Biochemist: The target is the B5 domain of the phenylalanine--tRNA ligase beta subunit from Korarchaeum cryptofilum: HEPEEMEVDLDFIRSILGLNLSEDDVVMQLLRARLDAECSDGKVRVLIPGYRSDFLHPIDVAEEVSITLGLNKIGY

The starting nanobody, numbered sequentially, is: QVQLVESGGGSAQPGGSLRLSCAVSGSDFSRYMAGWFRQAPGKQRELVARITRRGDSANYADSVKGRFTISRDNGWNTVYLQSNSLKPEDSAVYYCNVAGWDEDRNTGLVYWGQGTQVTVSS

Modelled complex:
Amino acid sequence: HEPEEMEVDLDFIRSILGLNLSEDDVVMQLLRARLDAECSDGKVRVLIPGYRSDFLHPIDVAEEVSITLGLNKIGY
Amino acid sequence: QVQLVESGGGSAQPGGSLRLSCAVSGSDFSRYMAGWFRQAPGKQRELVARITRRGDSANYADSVKGRFTISRDNGWNTVYLQSNSLKPEDSAVYYCNVAGWDEDRNTGLVYWGQGTQVTVSS
Repeated sequence: HEPEEMEVDLDFIRSILGLNLSEDDVVMQLLRARLDAECSDGKVRVLIPGYRSDFLHPIDVAEEVSITLGLNKIGY
Repeated sequence: QVQLVESGGGSAQPGGSLRLSCAVSGSDFSRYMAGWFRQAPGKQRELVARITRRGDSANYADSVKGRFTISRDNGWNTVYLQSNSLKPEDSAVYYCNVAGWDEDRNTGLVYWGQGTQVTVSS
């Protein structure tokens, strides 16, 4: 089962969450959510494992970043 | 189209409480993340709280953590902000916001309410 790649605009994630997250911030949260990710030129590329059927649209990526941000604050 | 109507704002004394409500109509609210933002005069708008589409996870600004609680009722298409232990620095216009995805147009959707004033006396 091959992983699927999704490309999401960083500005979309910023607008959905209402946070001016940096490229590194978003990538760090996605990596903590066990998703391979990279960001350049305002585009976030996420490699979604085939067993994750809950990632259908860019909003799903934004929501995952939101969830992981909450865990970071708790984990400090 | 999608309409957001905030209510519950007003004046409070320090240490008081207000419960803000935002009624969402014109679309299936359960498909949207929801949030509350605020903007004080001369400041940038800031996130206060955000809640997932199912309501199972929430984030808070550090300045309100432990005092404010966001919740949602997808059956009544409403998002709430319970604002306790209010301080003068909480005075601002509070906006509700929803964010989702339009599958037909393959684009994001973000809608804002008109805002409700919260004033905490100094």

Structural biologist: All structures and substitution effects here are computed predictions, not measurements.

Biochemist: Does G108L reduce the binder's hold on the target?

Structural biologist: Yes, the predicted hold is reduced. Gly108 in CDR3 only grazes target Phe12. Leucine packs against Phe12 and Ile16, but binder Ala99 loses Ile16, and binder Arg50 its hydrogen bond to target Leu17's backbone.

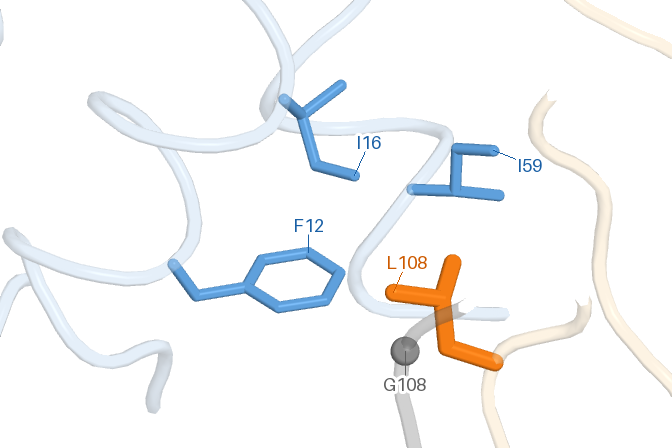
G108L near target Phe12, Ile16 and Ile59, with the old side chain gray, the new orange and target residues blue. Each close-up shows one of several predicted models, with close polar atoms joined by dashes; only those that persist from model to model count as bonds in the text.

Biochemist: If I order D104S, should it bind better or worse?

Structural biologist: Neither; it is predicted to be about the same. Neither side chain at this CDR3 position keeps steady contact with the target.

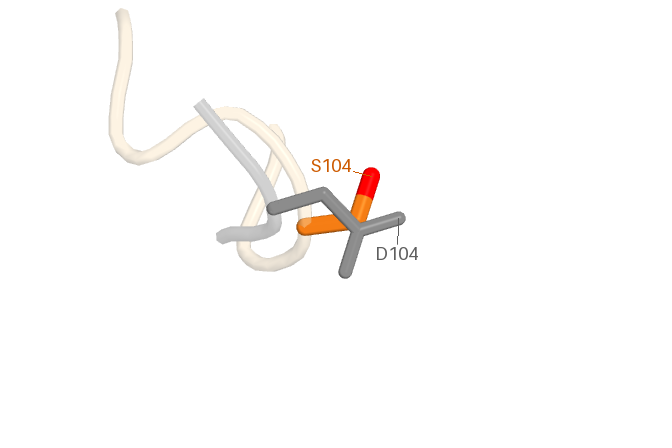
D104S, with no target residue close enough to draw.

Biochemist: Verdict on S57D?

Structural biologist: Neutral, as modelled. Aspartate in CDR2 rests against target Ile67, which serine only brushes, but a charged group probably gains little from a hydrocarbon neighbor.

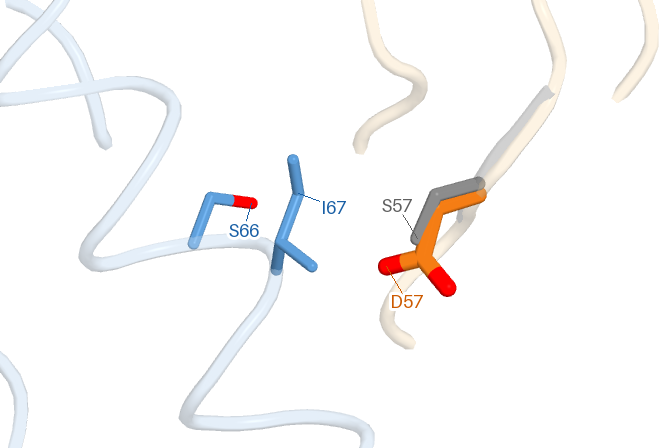
S57D with target Ser66 and Ile67.

Biochemist: Does T52R loosen the hold?

Structural biologist: Yes, in the prediction. Like threonine, arginine at this CDR2 position packs on target Glu63 and Ile67. It forms no salt bridge, and binder Arg53 stops packing against Glu63.

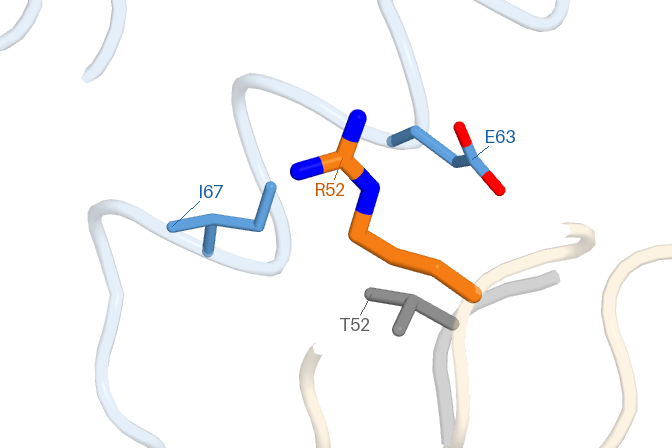
T52R with target Glu63 and Ile67.

Biochemist: Should A99L bind better or worse?

Structural biologist: Far worse, by prediction. Ala99 in CDR3 sits against target Ile16; with leucine, no reliable binding arrangement emerges. There may be room only for a small side chain.

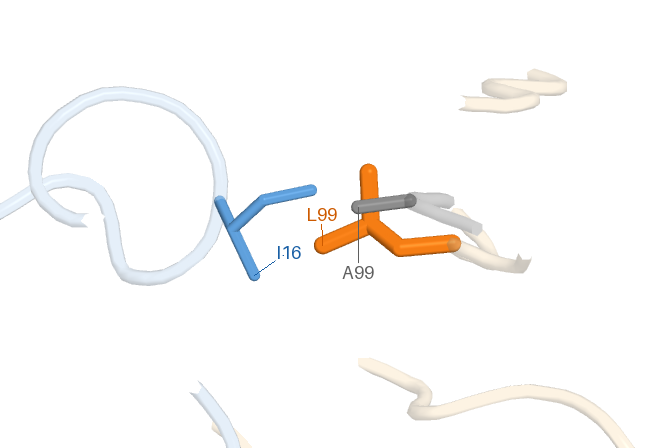
A99L with target Ile16.

Biochemist: Verdict on R53S?

Structural biologist: Predicted to be detrimental. Arg53 in CDR2 packs on target Ile59 and Glu63 and forms salt bridges with Asp60 and Glu63. Serine offers neither bulk nor charge, and the binder's placement becomes uncertain.

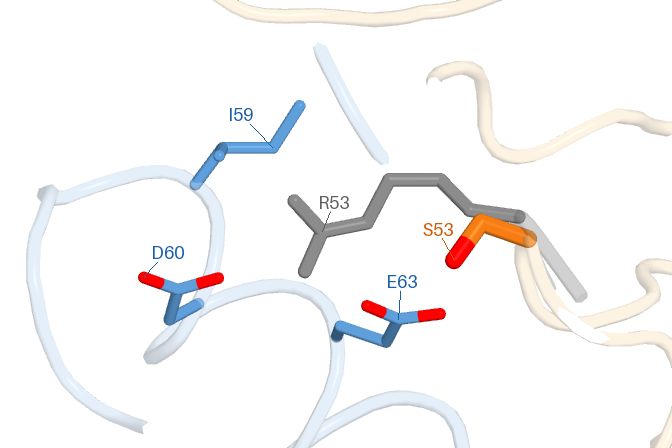
R53S with target Ile59, Asp60 and Glu63.

Biochemist: Does G108N weaken the hold?

Structural biologist: Yes, the computed hold weakens. Asparagine packs on target Phe12, but binder Trp101 loses that contact. Like leucine, it seems to displace useful neighbors that glycine leaves alone.

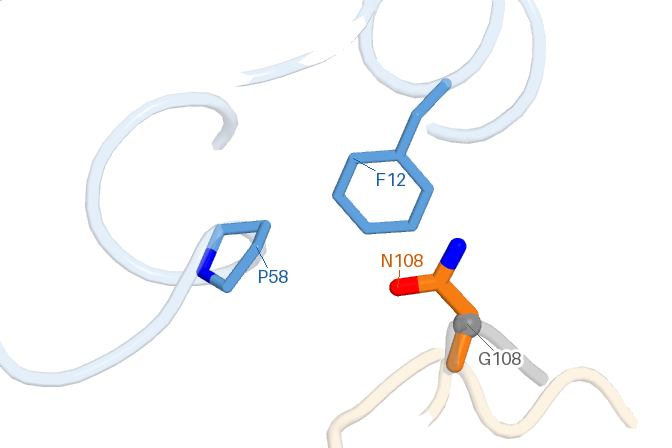
G108N with target Phe12 and Pro58.

Biochemist: Would G100D bind better or worse?

Structural biologist: Worse; predicted binding drops. Gly100 in CDR3 skims target Ile16 and Ile59, while aspartate skims Phe12 and Ile59, hydrophobic surroundings that probably disfavor its charge. Binder Arg50 also loses its bond to target Leu17.

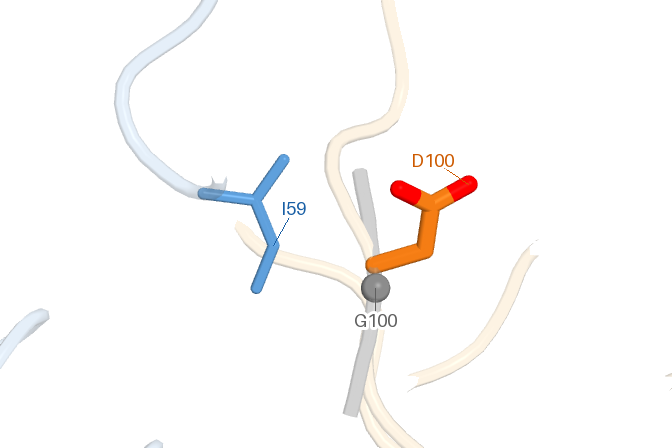
G100D with target Ile59.

Biochemist: Verdict on T52Y?

Structural biologist: Beneficial in the prediction, so it enters the working design. Tyrosine keeps threonine's packing on target Glu63 and Ile67 and reaches Ser66, hydrogen bonding to its side chain and backbone. The binder shifts: its Arg50 gives up target Ile16's backbone and replaces binder Asn59 in bonding to Ser66. Binder Trp101 also bonds to target His57.

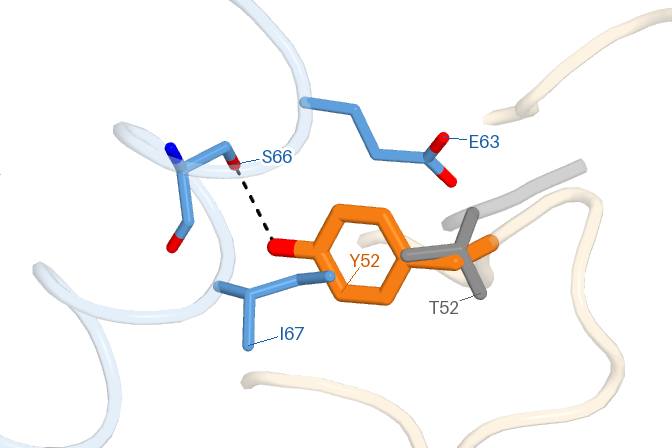
T52Y with target Glu63, Ser66 and Ile67.

Biochemist: Does M33N reduce the hold?

Structural biologist: Yes, the predicted hold falls sharply. Met33 in CDR1 nestles against target Leu17, Ile59 and Glu63. Short, polar asparagine presumably cannot fill that largely hydrophobic spot, and no dependable complex is modelled.

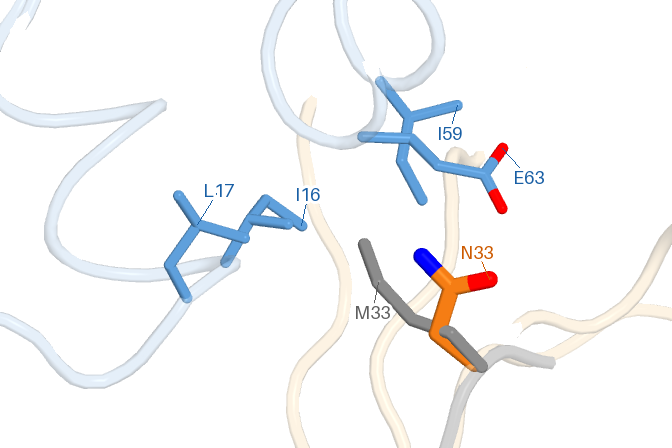
M33N overlaid on the working design's pose, with target Ile16, Leu17, Ile59 and Glu63.

Biochemist: Should I expect R53F to bind better or worse?

Structural biologist: Better; predicted binding improves, and the working design now carries T52Y/R53F. Arginine's salt bridges to target Asp60 and Glu63 disappear, and phenylalanine makes no lasting contact. Binder Tyr32 now packs on target Ile59, but the contacts don't fully explain the gain.

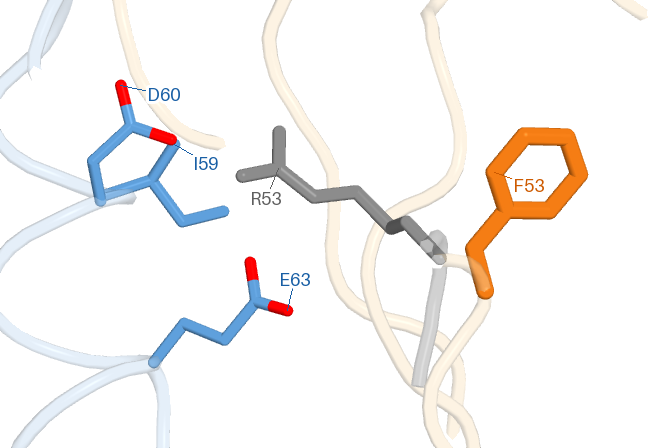
R53F with target Ile59, Asp60 and Glu63.

Biochemist: Verdict on reverting with Y52T?

Structural biologist: Strongly detrimental, as computed. Threonine retains target Glu63 and Ile67 but loses Ser66, and the binder moves. Its Phe53 gains contacts, but its Tyr32 leaves target Ile59, its Met33 leaves Leu17, and its Arg54 loses a salt bridge to Asp60. Tyr52 appears to anchor the arrangement.

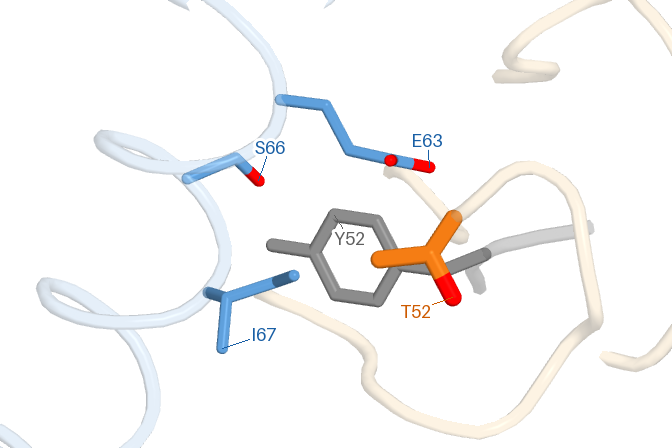
Y52T with target Glu63, Ser66 and Ile67.

Biochemist: Does Y32F weaken the hold?

Structural biologist: Yes, the modelled hold is weaker. Tyr32 in CDR1 packs on target Ile59, whereas phenylalanine merely brushes Glu63. Only a hydroxyl is removed, suggesting that a polar tip helps near this acidic patch.

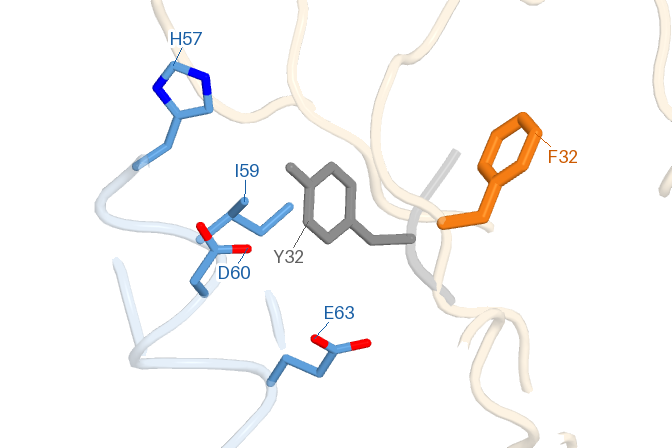
Y32F with target His57, Ile59, Asp60 and Glu63.

Biochemist: Would L109Y bind better or worse?

Structural biologist: About the same, by prediction. Both side chains at this CDR3 position only graze target Ile16, so the ring seems to add nothing.

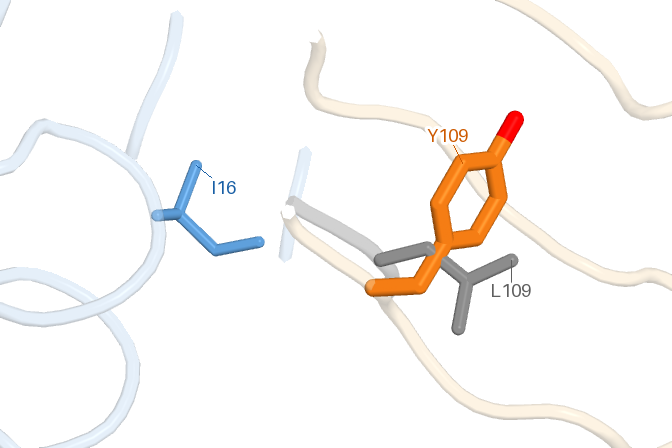
L109Y with target Ile16.

Biochemist: Verdict on Y32Q?

Structural biologist: Predicted to be beneficial, so this step joins the working design. Glutamine keeps tyrosine's packing on target Ile59 and adds hydrogen bonds to Asp60 and Glu63, natural partners for its amide. Binder Val110 also settles against target Ile16.

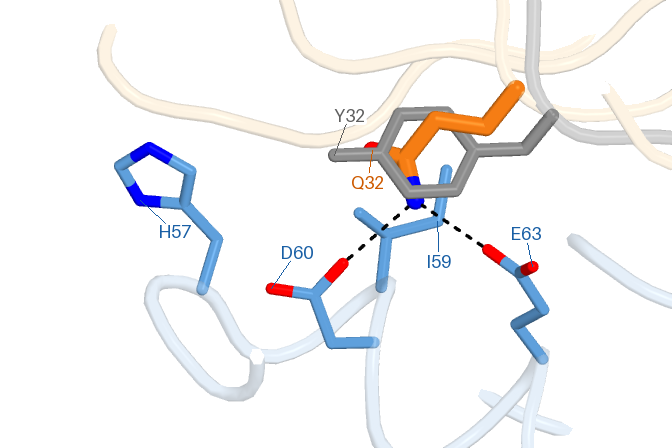
Y32Q with target His57, Ile59, Asp60 and Glu63.

Biochemist: Does Y52R reduce the hold?

Structural biologist: Yes, the predicted hold is reduced. Arginine packs on target Glu63 and Ile67 but, like threonine, misses Ser66. Binder Arg50 loses Ser66 too, and binder Met33 loses target Ile59.

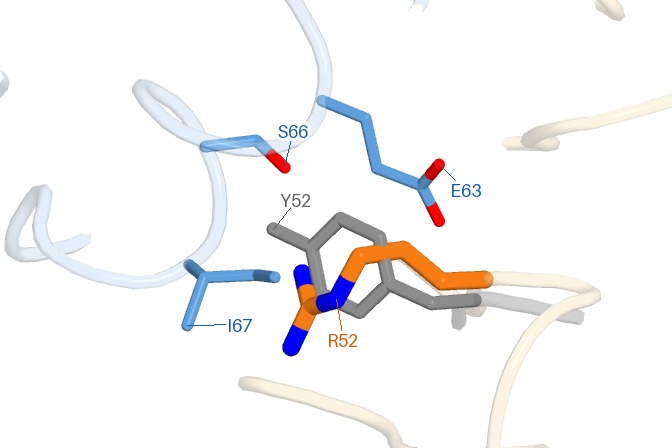
Y52R with target Glu63, Ser66 and Ile67.

Biochemist: Should R50N bind better or worse?

Structural biologist: Far worse, as modelled. Arg50 in CDR2 packs on target Leu17 and hydrogen bonds to its backbone and to Ser66. Asparagine is probably too short to span them, and the binder finds no convincing placement.

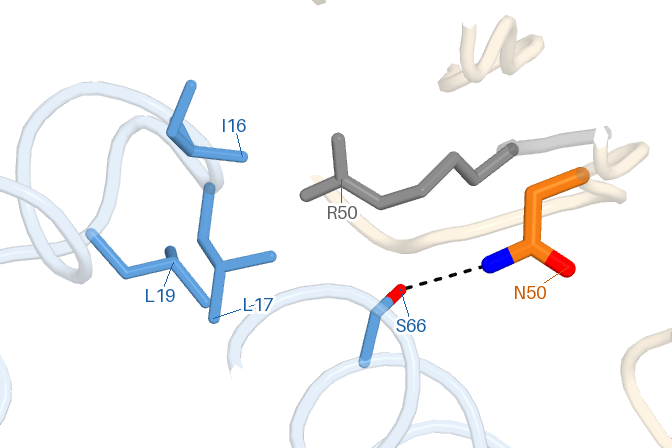
R50N with target Ile16, Leu17, Leu19 and Ser66.

Biochemist: Verdict on M33R?

Structural biologist: Severely detrimental in the prediction. Methionine's packing on target Leu17, Ile59 and Glu63 gives way to an uncertain complex. Arginine has length but, like asparagine, probably brings too much polarity, despite the nearby glutamate.

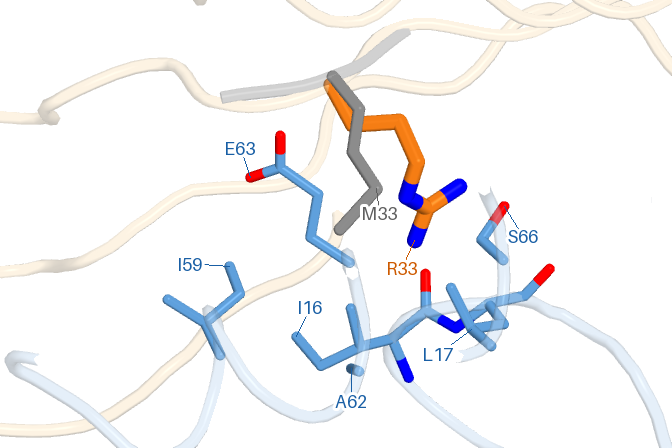
M33R overlaid on the working design's pose, with target Ile16, Leu17, Ile59, Ala62, Glu63 and Ser66.

Biochemist: Which design comes out best?

Structural biologist: Y32Q/T52Y/R53F, predicted to bind far better than the start, with a confidently modelled interface. Its sequence is: QVQLVESGGGSAQPGGSLRLSCAVSGSDFSRQMAGWFRQAPGKQRELVARIYFRGDSANYADSVKGRFTISRDNGWNTVYLQSNSLKPEDSAVYYCNVAGWDEDRNTGLVYWGQGTQVTVSS

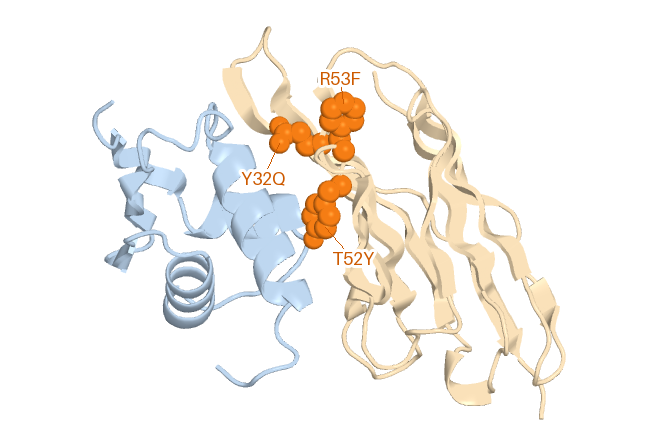
The final complex, with the target pale blue, the binder pale orange and side chains differing from the start as orange spheres.

Biochemist: What does this target want from a binder?

Structural biologist: The predictions favor hydrophobic cover for target Ile16, Leu17 and Ile59, ringed by hydrogen bonds. On the binder, that means a flexible, nonpolar methionine at 33 and a small alanine at 99, with Val110 against target Ile16 and Trp101 against target His57, Pro58 and Ile59.

Along the target's Glu63 to Ile67 helical stretch, they favor binder Tyr52, whose ring packs and whose hydroxyl can hydrogen bond, beside a long Arg50 linking target Leu17 and Ser66. Target Asp60 and Glu63 suit the binder's polar Gln32 and positive Arg54. At binder position 53, phenylalanine is preferred with Tyr52 present, so arginine's salt bridges there appear dispensable.

The predictions disfavor polar replacements for binder Met33, shortening Arg50, enlarging Ala99 or Gly108, a negative charge at 100, serine at 53, phenylalanine at 32, and threonine or arginine at 52. The substitutions tried at binder positions 57, 104 and 109 make little predicted difference.